# Side-chain swaps in a minibinder against the hydroxylase CYB_2270

## The target and its site

The target was CYB_2270, a PKHD-type hydroxylase from Synechococcus sp. Its site comprised a strand near the N-terminus, a neighbouring helical surface with both hydrophobic and polar residues, and a second strand with its flanking loops.

Target sequence: MILCIGDVLSLAELQQILSLIADAEFVDGALTAGWNARLVKNNRQMPKGSLQQRKIEEIILAALERNLLFQMAARPKLIHSILISCYEAGMSYGTHTDDALMLDRHQLMRTDISFTLFLSAPEDYDGGELKIESSEGEQAYKLPAGALILYPASTLHRVEPVTRGIRYAAVSWVQSLIRDPQEREILFDLQTVRQQMFQESGKTRHFDLISKVYANLLRKWAEL

Starting binder, 84 residues: LDKNMSGQIAFYYDPKKKEFIAVPFILSKEGIAILYFRVTKEELKDPDGINLDSKLNNLTEDEKELIHILLKRVKKSVESVPFS

Modelled complex:
Amino acid sequence: MILCIGDVLSLAELQQILSLIADAEFVDGALTAGWNARLVKNNRQMPKGSLQQRKIEEIILAALERNLLFQMAARPKLIHSILISCYEAGMSYGTHTDDALMLDRHQLMRTDISFTLFLSAPEDYDGGELKIESSEGEQAYKLPAGALILYPASTLHRVEPVTRGIRYAAVSWVQSLIRDPQEREILFDLQTVRQQMFQESGKTRHFDLISKVYANLLRKWAEL
Amino acid sequence: LDKNMSGQIAFYYDPKKKEFIAVPFILSKEGIAILYFRVTKEELKDPDGINLDSKLNNLTEDEKELIHILLKRVKKSVESVPFS
Repeated sequence: MILCIGDVLSLAELQQILSLIADAEFVDGALTAGWNARLVKNNRQMPKGSLQQRKIEEIILAALERNLLFQMAARPKLIHSILISCYEAGMSYGTHTDDALMLDRHQLMRTDISFTLFLSAPEDYDGGELKIESSEGEQAYKLPAGALILYPASTLHRVEPVTRGIRYAAVSWVQSLIRDPQEREILFDLQTVRQQMFQESGKTRHFDLISKVYANLLRKWAEL
Repeated sequence: LDKNMSGQIAFYYDPKKKEFIAVPFILSKEGIAILYFRVTKEELKDPDGINLDSKLNNLTEDEKELIHILLKRVKKSVESVPFS
């Protein structure tokens, strides 16, 4: 499942993050890439653990914690530290897949889900589309500032060259309670239908049975 | 629009039907609502023209107003998704 979620950041949160970015230094993004991704990574990143990065990370993690659609889709057990990326004119990230395992703050994690939270408005830069390869073909994404895209970390993806302006984004990974992407999609769809049934008809016999199915699948598939 | 009502909208694309699936999330004093409806790229060109009563049941006027606002905010995002 490739899911776009609007309004993950409030306007106030977005303004605060952009203010912190304006005061921050960015370094060569290849410093955080594995040997093969480094061949195609041409961007800049905020230094991990800097004052600005930690403040931005706190805002983003709080926004994700309260976001029910993100929680339903990702089912997060662990979230990697947030990478704040910058693409200026001429910068890009060639086709790659993310590392399957990452060591973050001395904890090994499996990367089940990748996400990009867009921080630049799409009209403020040219190019810079996130392109994702799926079983159904290639799709391009360029979301409004404060919107998030999540997708299976197992995909091949790239960032198209930026040709004007500056693309800022927050990037991270999730180890999900639900390892399998198809099971995550089933649970998301089932939760959605269950909630819509409740909105339309309240607590009915059908709602109770779907709630049982949903809860039992979650017990069956979740890895604590 | 009720001051205590807020929300967001999620989207994903169904390439077989060439339609977007919209998943509004609405939070109000009455609780949460998560809804599901299909919308075409053509419909998203005019979000205010989308007839929500034809797509969903039992919406209040405030809920419809919020969903239209949310659709307008993400209009550009769903217009950029390629169909090739």

All structures and effects reported here are a model's predictions, plausible but not confirmed by measurement. Each step made one or two swaps in the baseline, the best design up to that point, and was judged against it.

## The strands and adjoining loops

In step 1, Q8E+V81S decreased predicted affinity. Binder Q8 had hydrogen-bonded to target N67 and the G6 backbone, whereas glutamate bonded to the backbone of target L68 and L69. Binder S81 exchanged valine's contact with target Y141 for a hydrogen bond to the K142 backbone. Nearby, binder A10 lost target I5, and binder Y12 lost target L3 and D189. The first strand may have been unsettled, but neither swap was isolated, and both were dropped.

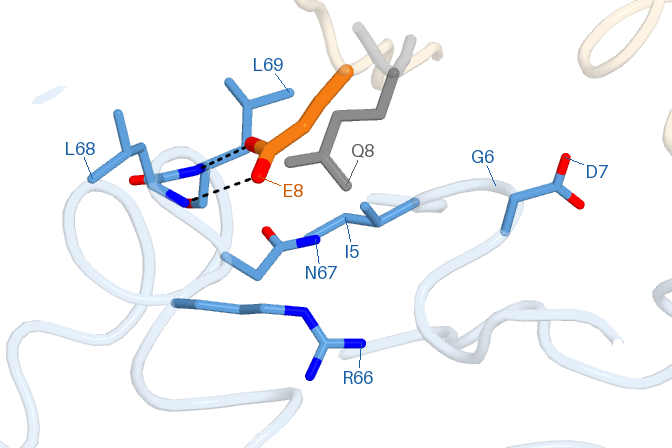
Q8E beside target G6, N67, L68 and L69, with the old side chain gray, the new one orange and target residues blue. Dashes in these pictures mark polar contacts in a single prediction; the text goes by what most predictions agree on, which may be fewer bonds.

Step 2, Y36S, raised predicted affinity and became the baseline. The tyrosine, on the binder's third strand, had rested against target T192. Serine gave up that contact but kept the main-chain hydrogen bond to target Q196, and binder L35 gained contact with Q196. A smaller side chain may have let the strand settle more closely against the target helix.

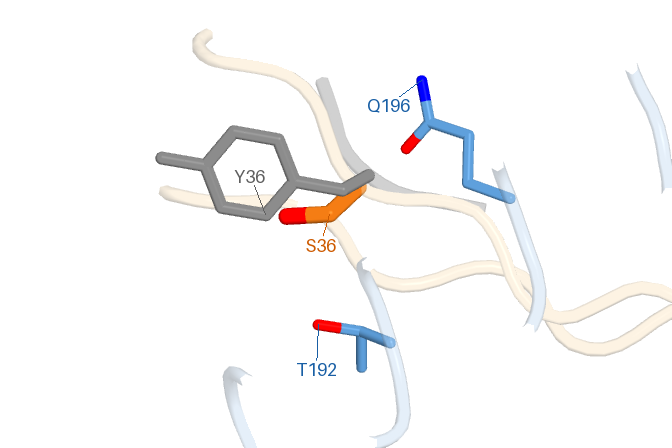
Y36S with target T192 and Q196.

With I34Y+S80Y in step 3, predicted affinity fell, and the baseline stood. Binder I34 had fitted against target M72, T192 and Q195. Tyrosine reached target L69 but lost T192 and the backbone hydrogen bond with Q196. On the binder's second helix, Y80 touched target P122 but lacked serine's hydrogen bond to the K142 backbone. Either ring may have been too bulky for its position.

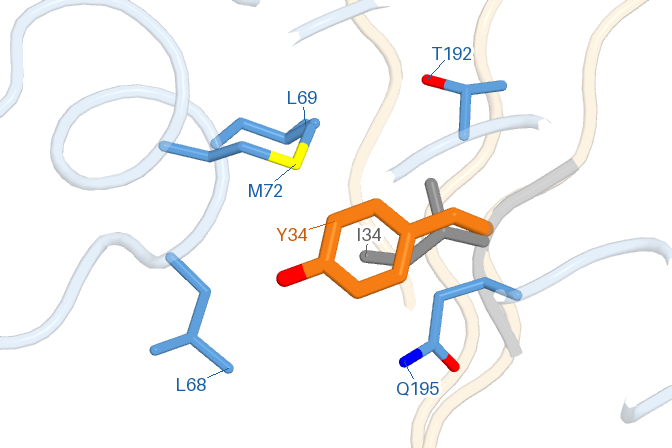
I34Y among target L68, L69, M72, T192 and Q195.

Step 4, N57K, increased predicted affinity slightly and was kept. This binder loop residue lay against target E200 both before and after. A positive charge near the glutamate may have helped, although no salt bridge appeared.

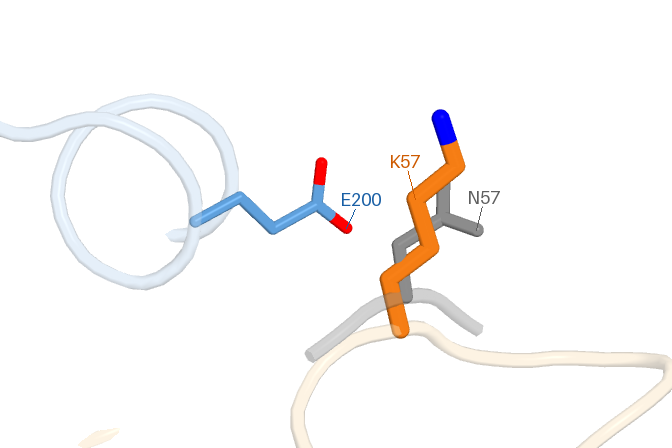
N57K next to target E200.

In step 5, V81S+S84N was predicted to be advantageous, and both swaps entered the baseline. Binder V81 had touched target A140, Y141 and K142. Serine stayed against Y141 and hydrogen-bonded to the K142 backbone, plausibly a better match for exposed main chain. Binder residue 84 only grazed target Q139 in either form. V81S had also been part of step 1, which cast suspicion on Q8E for that loss, although the baselines differed.

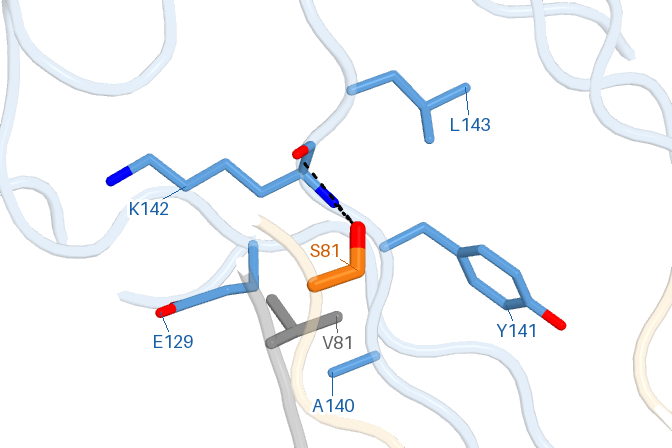
V81S alongside target A140, Y141 and K142.

## The paired strands and the second helix

Step 6, A10Q+S80N, lowered predicted affinity sharply and was discarded. The methyl group of binder A10 had nestled against target L3 and I5, while binder S80 had touched target P122 and bonded to the K142 backbone. The variant could not be placed reliably on the target, so its contacts were unknown. A long polar side chain probably fitted poorly in alanine's hydrophobic space, but S80N may have contributed.

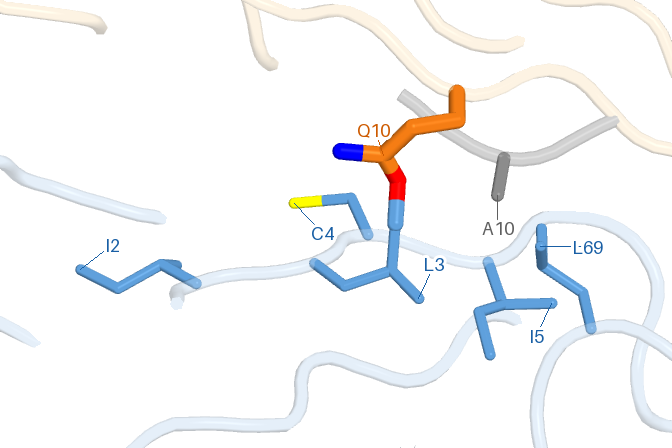
A10Q with target L3, C4, I5 and L69.

K57Q+S77F, in step 7, was predicted to be damaging and was not kept. Binder Q57 stayed against target E200 and added a main-chain hydrogen bond to it, but carried no charge. Binder S77 had only brushed target K142, L143 and P144, whereas phenylalanine pressed against G6, P144 and A147. The added contacts did not explain the decline, which may have reflected crowding by the ring or the lost charge.

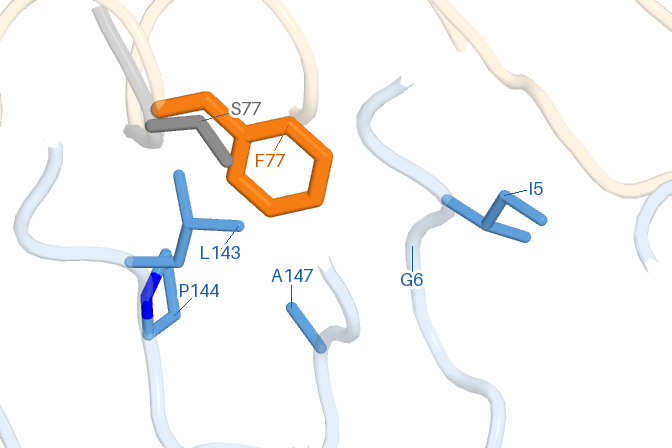
S77F near target G6, L143, P144 and A147.

In step 8, F11V caused a large fall in predicted affinity and was rejected. Binder F11 had both paired with the backbone of target C4 and packed against that residue. Valine kept only the hydrogen bond, and the binder shifted on the target. Binder A10, Y13 and K16 lost their respective contacts with target I5, Q139 and E136, while binder Y12 met target M1 and F188. Valine generally suits strands, so the result suggested that the larger ring helped hold the binder in position.

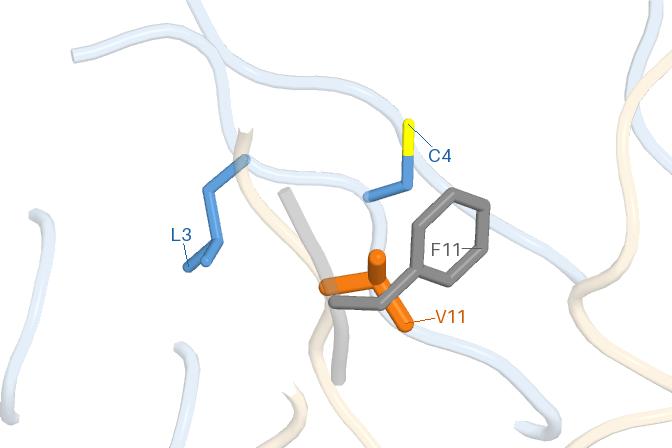
F11V beside target L3 and C4.

## The hydrophobic face and its polar rim

Predicted affinity rose with V23I+P82K in step 9, and the pair was carried forward. On the binder's second strand, the slightly larger I23 kept valine's contact with target F188. Binder K82 formed a backbone-to-backbone hydrogen bond with target A140, replacing proline's main-chain bond to Q139. Unlike proline, lysine has a backbone NH available for such pairing. Fuller hydrophobic packing, better pairing or both could have accounted for the gain.

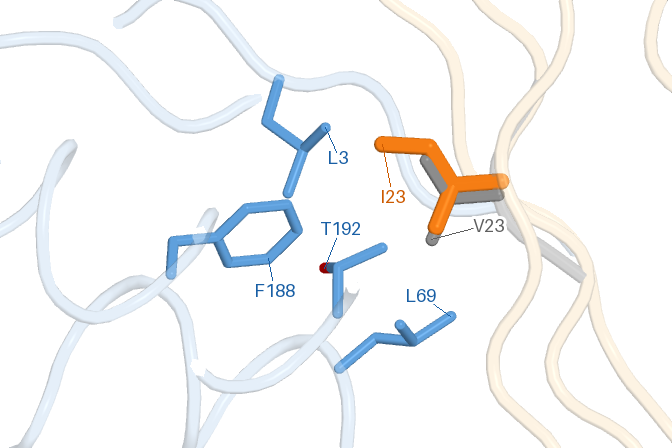
V23I among target L3, L69, F188 and T192.

Step 10, Y12R+R73I, left predicted affinity about the same, and the baseline was retained. Binder Y12 had made little contact, whereas arginine lay against target M1 and L3 and formed salt bridges with E185 and D189. Meanwhile, binder I73 lost arginine's salt bridge with target D7. A gain and a loss may have cancelled, or neither may have mattered much.

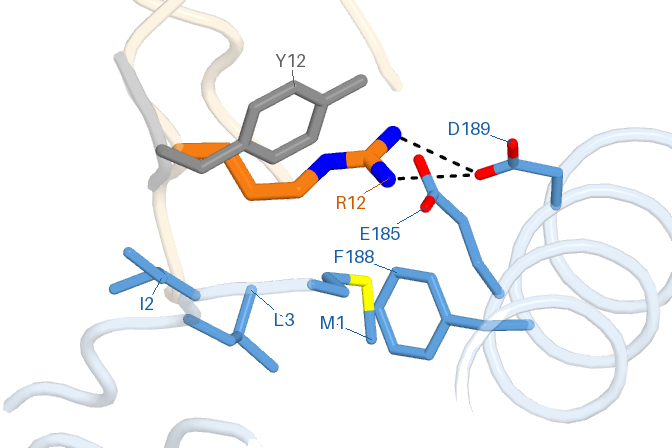
Y12R with target M1, L3, E185 and D189.

S77A, in step 11, was predicted to be tolerated, with no clear gain, and was not adopted. Alanine rested on target P144, which serine had only skimmed. The hydroxyl therefore seemed dispensable, and either small residue appeared to fit this position on the binder's helix.

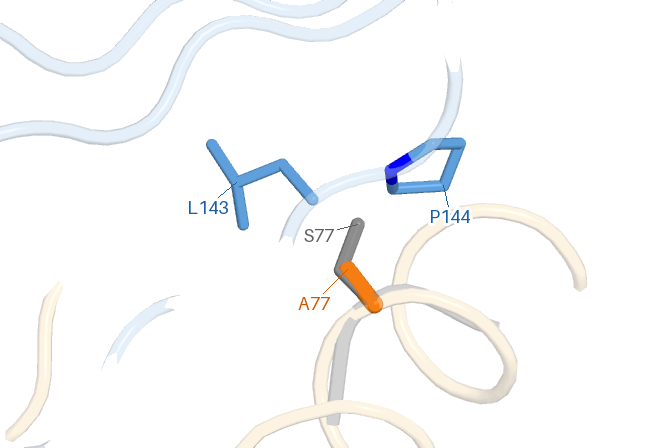
S77A next to target L143 and P144.

In step 12, I23F+S80E reduced predicted affinity and was set aside. Binder F23 reached target L3 and T192 as well as F188, but binder I34 lost its contacts with T192 and Q196, perhaps displaced by the ring. Binder E80 stayed against target P122 without serine's hydrogen bond to the K142 backbone. That bond had also disappeared in step 3, although neither step isolated its effect.

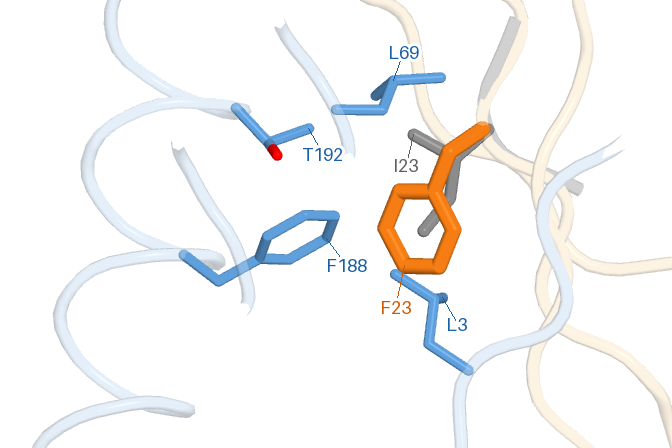
I23F among target L3, L69, F188 and T192.

Step 13, A10K, was predicted to be severely damaging, and alanine was kept. Binder A10 had sat against target L3 and I5, but with lysine no dependable arrangement of the complex emerged. This single swap agreed with step 6 in suggesting that the hydrophobic space beside the paired strands could not accept a long polar or charged side chain.

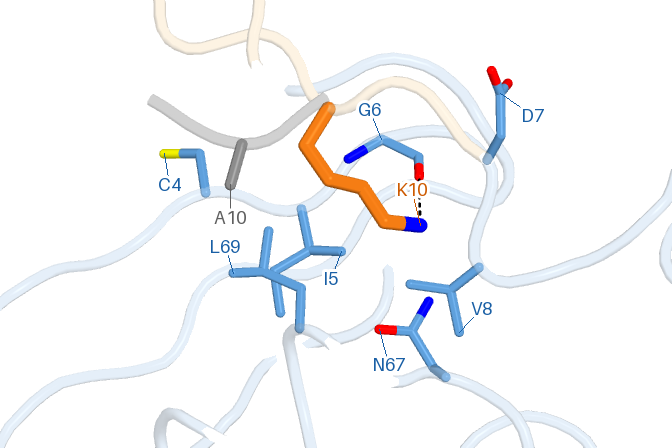
A10K near target C4, I5, G6 and L69.

After A33K+R73K in step 14, predicted affinity was essentially unchanged, and neither swap was kept. Binder K33 touched target Q199 as alanine had, and binder K73 preserved the salt bridge with target D7, as expected of another long cationic side chain. Binder I34 and L35 lost some contact with the target helix, at no evident net cost.

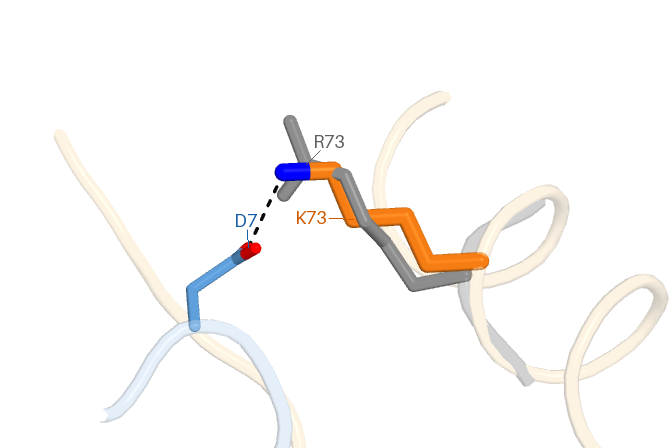
R73K with target D7.

## The whole interface

The best design was the baseline set in step 9, which carried V23I+Y36S+N57K+V81S+P82K+S84N. Its predicted affinity was far higher than that of the start, and its interface was modelled with confidence.

Final sequence: LDKNMSGQIAFYYDPKKKEFIAIPFILSKEGIAILSFRVTKEELKDPDGINLDSKLKNLTEDEKELIHILLKRVKKSVESSKFN

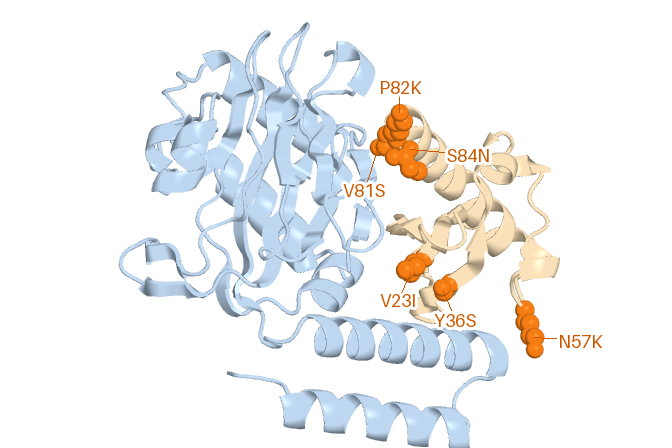
The final complex, with the target pale blue, the binder pale orange and the side chains that differ from the start shown as orange spheres.

The predictions favored a binder whose first strand paired with target C4 and G6, with a small alanine at position 10 against target L3 and I5 and a large phenylalanine at 11. They also favored medium-sized aliphatic residues at binder positions 23 and 34, facing target F188, M72 and T192, and serine over tyrosine at 36. At the rim, the preferred binder had Q8 near target N67, serines at 80 and 81 bonded to the target K142 backbone, and a residue at 82 able to pair with target A140. Lysine at 57, near target E200, added a slight predicted benefit, while position 73 accepted arginine or lysine and 77 accepted serine or alanine.

The changes most clearly disfavored by the predictions were a long polar or charged residue at binder position 10 and valine in place of the ring at 11. Aromatic residues at 23, 34 or 77, glutamate at 8 and replacements of S80 also appeared best avoided, with less certainty because each was tested alongside another swap.